The target is phosphoribosyl-AMP cyclohydrolase from Lachnospiraceae.

Target sequence: MQVSREPLLERHSMKKRLIWQRQLKSMNKSEQKKYRWAELKKLSDGLLPVVVQDNESNQVLMVAYMNEEAWNKTLETGTMTYYSRSRKELWIKGATSGHYQYVKSLYLDCDYDTLLAKVEQVGAACHTGSRSCFFHQVEK

Starting nanobody, numbered sequentially like the target: QVQLQESGGGLVQAGGSLRLSCAASGSSVSINVVTWYRQAPGKQREWVATMFANGMTAYASSVEGRFTLSRDNAKNTVYLQMNSLKPEDTAVYYCNLLAGSTQYWGQGTQVTVSS

Predicted starting complex, target first:
């Protein structure tokens, strides 16, 4: 087994130091991702669409909506809270069924008008008992 | 099992700074979702800030612009940098790690801001 780099000792040491410095810099930069509700582009009714995805499988579980109160509650608790357009009230996902959605990661899309929530889903996301609400196949 | 250790609290004059740490140890549970709360005597526990697994952060309006979350994944530690401290920031600060349905709490660290 041969190392063929010329003059390896000095250049190798410099490269190792630069890589280590970049890794340290990357670690320090990871803490600065925040978004305020006001910065988000809401629908005409003031709501933000949310796509909910299983964190492990990447299965899309459901689509729902948030108002500012639901957004704040979700950030505070780490569990998904939505705004029900039909009931005109907050609903904490799983409060009745125990099928909570524990937030792992949150992403905004490129123009800040849609939230992607990657969650640990307890049980079924759909009120029908299905893991996902997307189970009706559309025929060709 | 998982143990959380807060540190960095203390006495500081108004306008000063402190950095709180929340270090996880004991098992191989990675830092995922960490939330800071605070509780002043006689008051309800108040949410301060959350860091999610992808690094997104959120802050209570009372601390936004003054407090900053960061993390060191190699040390399984999340930091809360608290700048421009005010007497109303005086409280016991707690970190919470949410790992699925399981929550882990630290013992709390006292922050006292004198005028």
């Amino acid at each position: 087994m041969q190392v063929s780099r010329e003059p390896l000792l000095e250049r190798h040491s410099m490269k190792k130091r630069l890589i280590w410095q970049r890794q340290l810099k990357s670690m320090n930069k990871s803490e600065q991702k925040k978004y305020r509700w006001a910065e988000l582009k809401k629908l005409s009714d003031g709501l933000l669409p949310v796509v909910v995805q299983d964190n492990e499988s990447n299965q899309v579980l459901m689509v729902a909506y948030m108002n500012e109160e639901a957004w704040n509650k979700t950030l505070e608790t780490g569990t998904m809270t939505y705004y029900s357009r039909s009931r005109k009230e907050l609903w904490i996902k799983g409060a009745t069924s125990g099928h909570y959605q524990y937030v792992k990661s949150l992403y905004l899309d490129c123009d800040y008008d849609t939230l992607l929530a990657k969650v640990e889903q307890v049980g079924a996301a759909c009120h029908t008992g299905s893991r996902s609400c997307f189970f009706h196949q559309v025929e060709k | 099992q998982v143990q959380l250790q807060e540190s960095g609290g203390g006495l500081v004059q108004a306008g000063g700074s402190l950095r709180l740490s929340c270090a996880a140890s004991g098992s191989s549970v990675s830092i995922n979702v960490v939330t800071w709360y605070r509780q002043a005597p006689g008051k309800q526990r108040e949410w301060v800030a959350t860091m999610f697994a992808n690094g997104m952060t959120a802050y209570a309006s009372s601390v936004e612009g003054r407090f900053t979350l960061s993390r060191d994944n190699a040390k399984n530690t999340v930091y809360l940098q608290m700048n421009s401290l005010k007497p109303e920031d005086t409280a016991v600060y707690y970190c919470n790690l949410l790992a699925g349905s399981t929550q882990y709490w630290g013992q709390g660290t006292q922050v006292t801001v004198s005028s």

Every structure here, and every gain, loss or tie in binding, is computed rather than measured.

## Position 56

What does M56F do in the nanobody's CDR2? The variant is predicted to bind more tightly and becomes the template, the design on which further mutations are made. Met56 lies against the target's Trp71 and Leu106, and Phe56 keeps both while reaching Tyr35. A broad, rigid ring probably fills this largely aromatic patch better than a flexible chain.

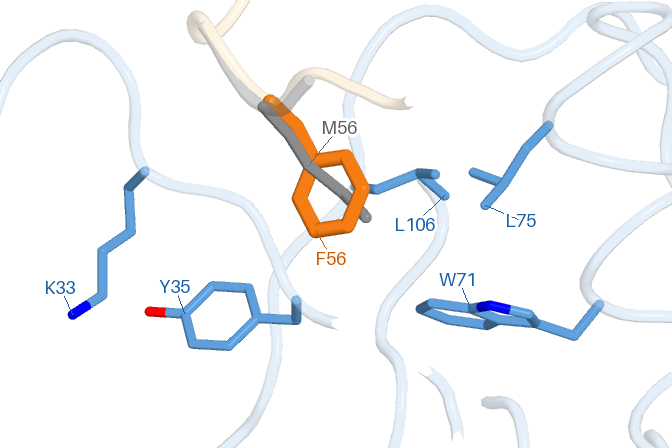
M56F near target Tyr35, Trp71 and Leu106, with the old side chain gray, the new one orange and target residues blue. Throughout, dashed lines are the polar contacts of just the one model drawn; some don't hold up in repeat predictions, and the text doesn't count them.

## Positions 54 and 100

How does N54S+G100R, spanning CDR2 and CDR3, fare? Predicted binding is far weaker, and the template stays. Asn54 hydrogen-bonds with the target's Ser105 and Leu106 and touches Tyr107, while Gly100 only grazes Tyr102, Lys104 and Glu120. The variant cannot be placed reliably. Serine may be too short, or arginine too bulky, but the pair does not tell us which.

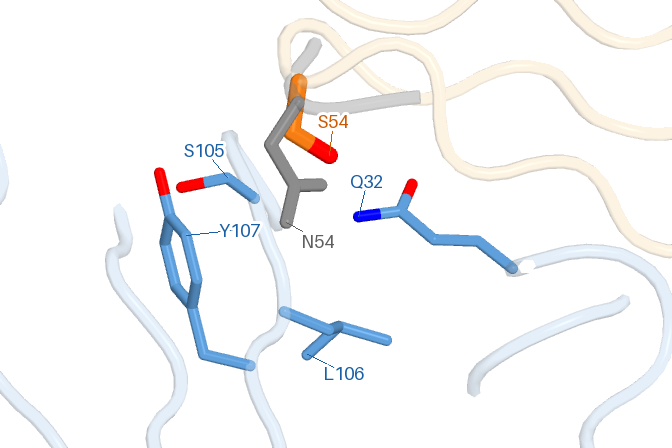
N54S with target Gln32, Ser105, Leu106 and Tyr107.

## Position 52

What if F52A trims a CDR2 ring to a methyl group? This variant is predicted to bind much more weakly and is set aside. Phe52 nestles among the target's Leu75, Val103, Lys104 and Leu106, and without it no dependable binding arrangement emerges. The ring likely serves as a hydrophobic anchor that alanine is too small to replace.

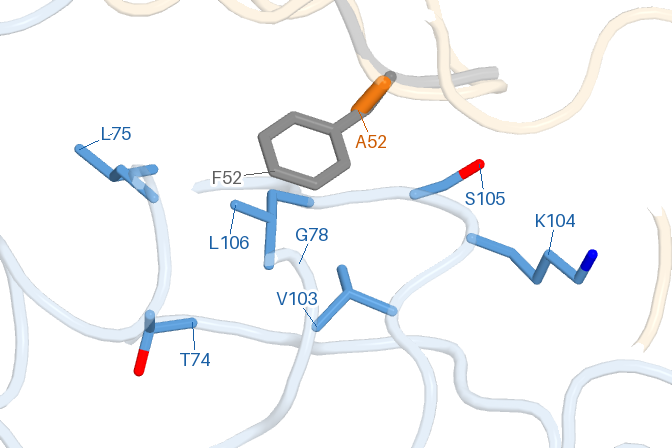
F52A laid onto the template's pose, near target Leu75, Val103, Lys104 and Leu106.

## Position 57

Does T57L, also in CDR2, make a difference? It is predicted to tighten binding, and the template takes it on. Thr57 hydrogen-bonds to the backbone of the target's Lys33. Leu57 holds that residue backbone to backbone and rests against both it and Gln32. The added nonpolar contact seems to outweigh losing the hydroxyl, even as the binder's Leu98 leaves target Gly78.

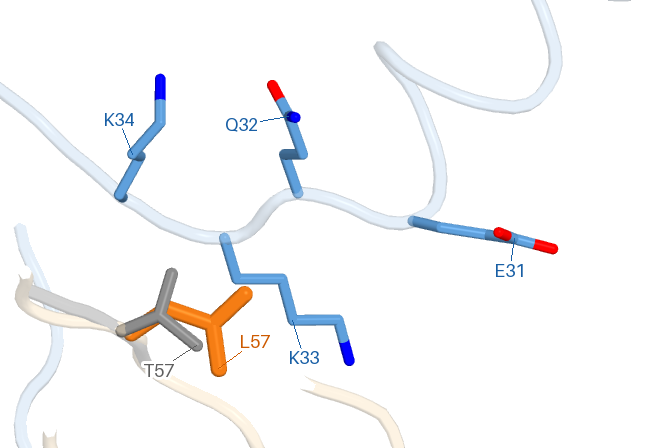
T57L beside target Glu31, Gln32, Lys33 and Lys34.

## Positions 52 and 57

What comes of combining F52E+L57Y in CDR2? The pair is expected to bind far more weakly and is dropped. The contacts of Phe52 around target Leu75 and Leu106, and of Leu57 at Gln32 and Lys33, give way to an uncertain placement. Burying a carboxylate in a greasy site is a plausible cause, consistent with F52A, though tyrosine's share is unknown.

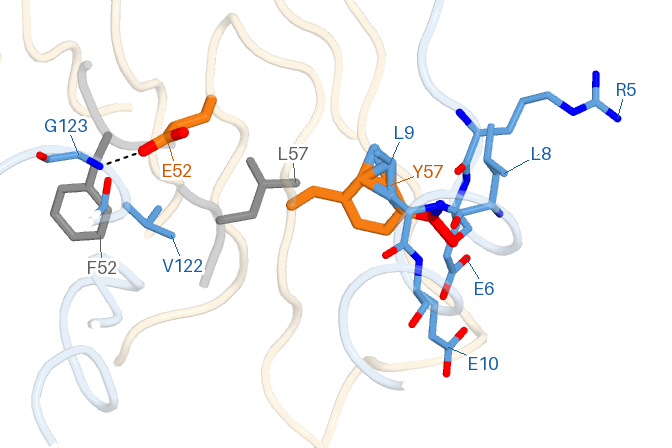
F52E+L57Y, with target residues including Arg5, Glu6, Leu8 and Val122.

## Position 53

Is there room in CDR2 for A53V? The variant is predicted to bind more weakly, so Ala53 stays. Alanine forms a backbone hydrogen bond with the target's Lys104, whereas valine loses it and leans on Gln23, Leu24 and Lys104 in a shifted pose.

The binder's Ile31 now meets target Ile19 and Trp20, and its Ser30 bonds to Lys104. But Val33 and Phe52 lose their contact with that lysine, and Asn54 its backbone bond to target Ser105. The new contacts apparently do not repay the loosened grip on this strand.

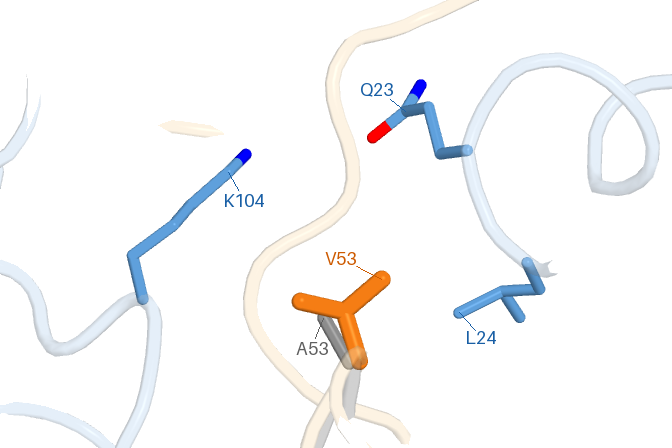
A53V near target Gln23, Leu24 and Lys104, with the old binder laid onto the new pose.

## Position 31

What happens when I31D puts a charge in CDR1? Tighter binding is predicted, and this becomes the template. Ile31 has no consistent partner, while Asp31 hydrogen-bonds through its backbone to the target's Lys104. The binder's Leu98 also regains target Gly78. Since the new bond does not use the carboxylate, aspartate may help by settling the loop or by offering general attraction to the lysine.

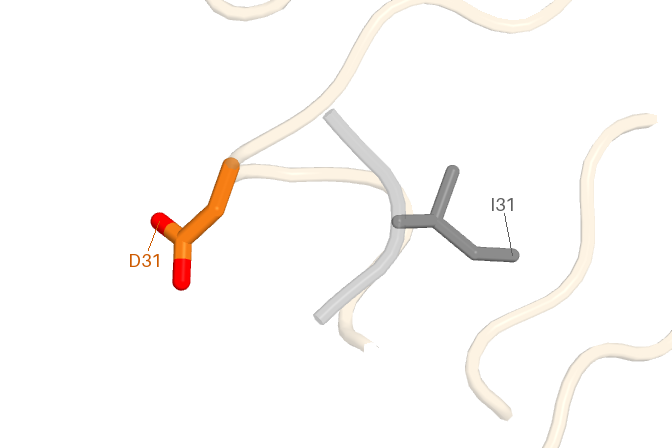
I31D, with the old binder laid onto the new pose and no target residue near enough to draw.

## Position 101

Does S101A matter in CDR3? Predicted binding is about the same, and Ser101 is retained. Either side chain touches the target's Tyr102, suggesting that the hydroxyl contributes little. A salt bridge also appears between binder Arg71 and target Glu31, without an evident net benefit.

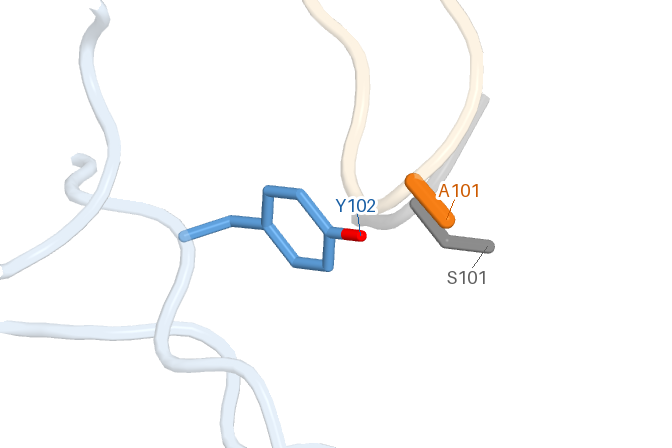
S101A next to target Tyr102.

## Position 53 with Asp31

How does A53V behave on the present template? This time binding is predicted to be essentially unchanged, and the mutation is not kept. Val53 preserves alanine's backbone bond to the target's Lys104 and adds side-chain contact with it. The only sequence difference from the earlier valine variant is Asp31, which may steady the pose. A mutation's effect can depend on its background.

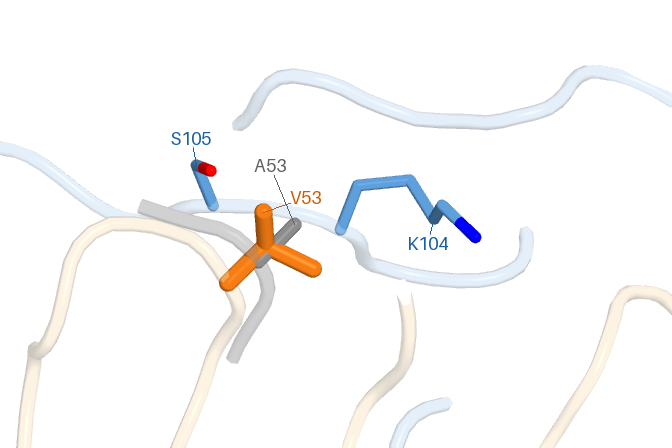
A53V beside target Lys104 and Ser105.

## Proline at position 53

And what about A53P? The variant is predicted to bind far more weakly, leaving the template as it is. Pro53 touches the target's Lys104 but loses the backbone bond, as fits a residue with no amide hydrogen to donate.

Binder Val33 and Phe52 also lose Lys104, and Asn54 loses its backbone bond to target Ser105. Framework Tyr37 and Trp47 gain contacts with target Glu76 and Leu75, respectively, but these seem a poor exchange.

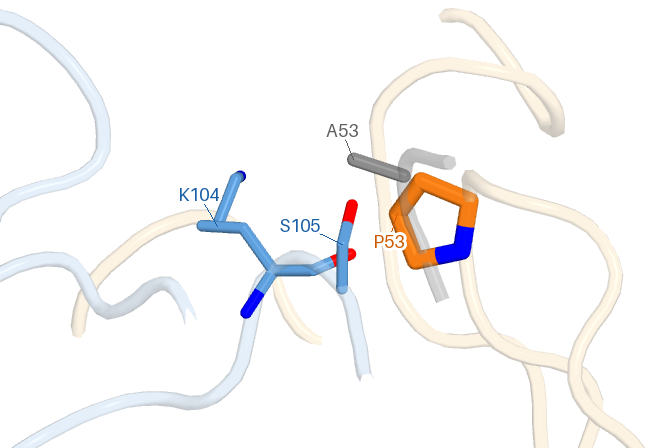
A53P beside target Lys104 and Ser105.

## Position 33

What follows from V33E in CDR1? Much weaker binding is predicted, and valine remains. Val33 sits against the target's Lys104, so an acid might look like a natural partner, yet the variant finds no convincing way to dock. Perhaps this spot needs a compact nonpolar group and cannot accommodate a longer, charged one.

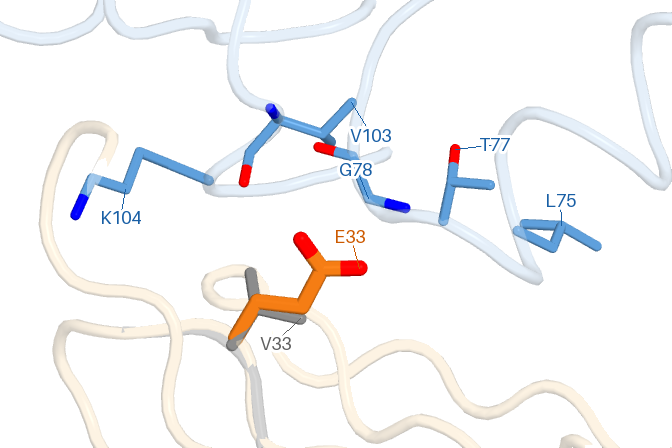
V33E laid onto the template's pose, near target Leu75, Val103 and Lys104.

## Position 59

How much does Y59S change at the end of CDR2? The variant is predicted to bind about as well as the template and is not adopted. Tyr59 lies along the target's Lys34, whereas Ser59 hydrogen-bonds to it. Lysine offers both a hydrocarbon stem and a charged tip, so the two interactions may be of similar worth.

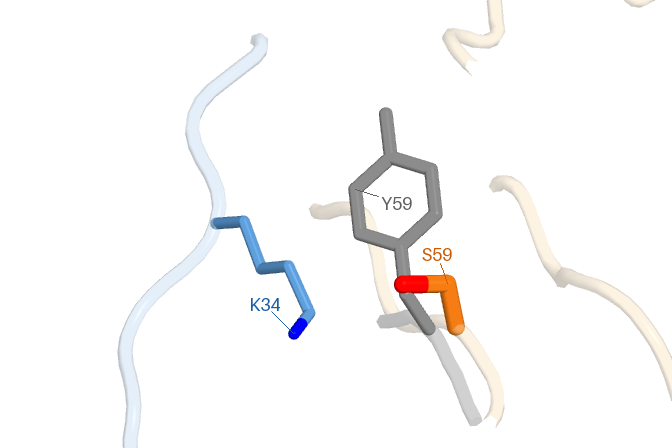
Y59S next to target Lys34.

## Methionine at position 53

Where does A53M leave the design? Predicted binding holds roughly level, so alanine stays. Met53 keeps the backbone bond to the target's Lys104 and adds contact with it. The pose shifts, however, costing binder Asp31 and Asn32 their bonds to Lys104, and Thr50 its bond to target Leu75. Gains and losses may simply cancel.

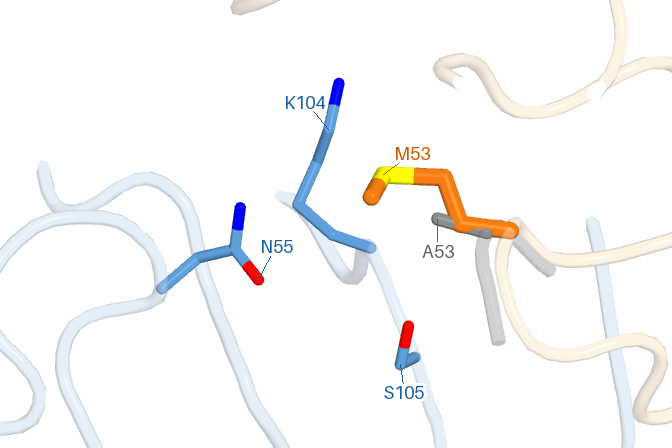
A53M with target Asn55, Lys104 and Ser105.

## Positions 50 and 98

What is the effect of T50K+L98R, in CDR2 and CDR3? The variant is predicted to bind more tightly, and both mutations enter the template. Thr50 hydrogen-bonds to the backbone of the target's Leu75, whereas Lys50 bonds to the backbone of Glu76 and lies against that residue. At binder position 98, leucine's contact with target Gly78 gives way to arginine's with Tyr102.

Lysine may suit the acidic neighbor, and arginine often sits well against aromatic rings. Neither is tested alone, so the credit belongs to the pair.

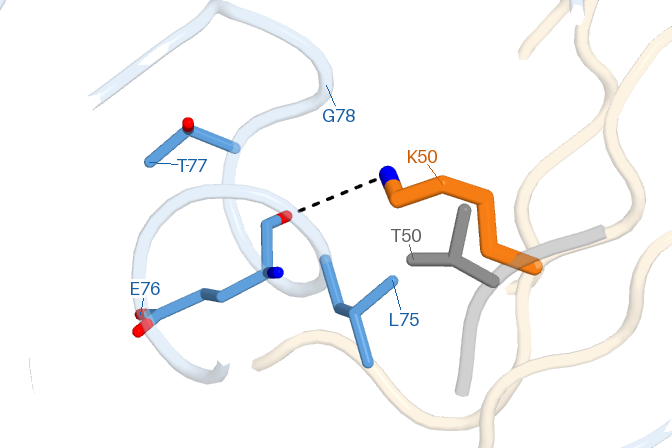
T50K near target Leu75, Glu76, Thr77 and Gly78.

## Positions 56 and 57

What does F56L+L57T do to CDR2? Binding is predicted to be weaker, and the template stands. Unlike Phe56, Leu56 misses the target's Trp71, though it keeps Tyr35 and Leu106 and adds Lys34. Thr57 keeps the backbone bond to target Lys33, adds a side-chain bond and touches Gln32, but loses leucine's packing against Lys33 and Lys34. The earlier single mutations suggest that both changes could contribute.

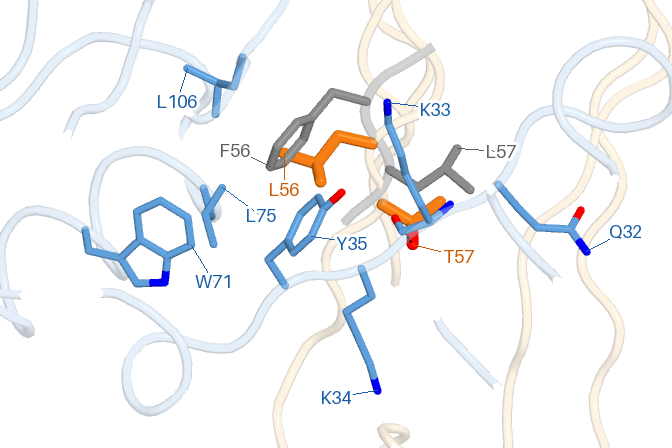
F56L+L57T among target Gln32, Lys33, Lys34, Tyr35, Trp71 and Leu106.

## The resulting design

The best design overall carries I31D+T50K+M56F+T57L+L98R. It has a confidently modelled interface and is predicted to bind far more tightly than the starting nanobody.

Final sequence: QVQLQESGGGLVQAGGSLRLSCAASGSSVSDNVVTWYRQAPGKQREWVAKMFANGFLAYASSVEGRFTLSRDNAKNTVYLQMNSLKPEDTAVYYCNLRAGSTQYWGQGTQVTVSS

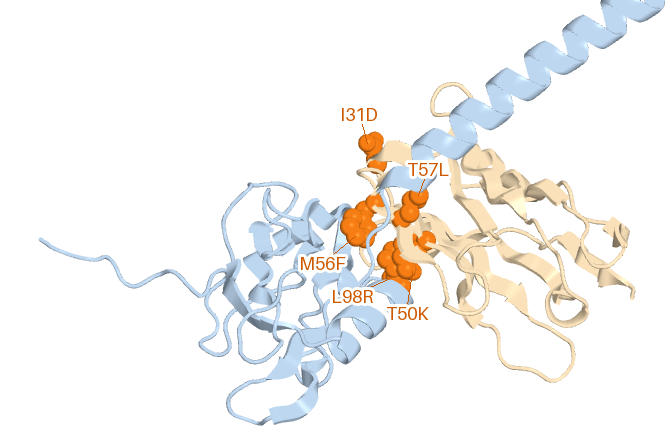
The final complex, with the target pale blue, the binder pale orange and the mutated side chains as orange spheres.

## What this target asks of a binder

The predictions favor an interface centered on CDR2. Phe52 supplies a large hydrophobic group against target Leu75, Val103 and Leu106, and Phe56 a ring against Tyr35, Trp71 and Leu106. Leucine is preferred to threonine at binder position 57, beside target Lys33. Position 53 needs a backbone able to bond with target Lys104, for which alanine suffices. Asn54 is worth preserving for its bonds to the same strand, although it is never changed alone.

Around this core, the models favor binder Asp31 and a compact nonpolar Val33 near target Lys104, with Lys50 and Arg98 together facing Glu76 and Tyr102. Binder positions 59 and 101 tolerate the smaller residues tried. The predictions argue against shrinking Phe52, placing proline at 53 or glutamate at 33, and making the combinations N54S+G100R, F52E+L57Y or F56L+L57T.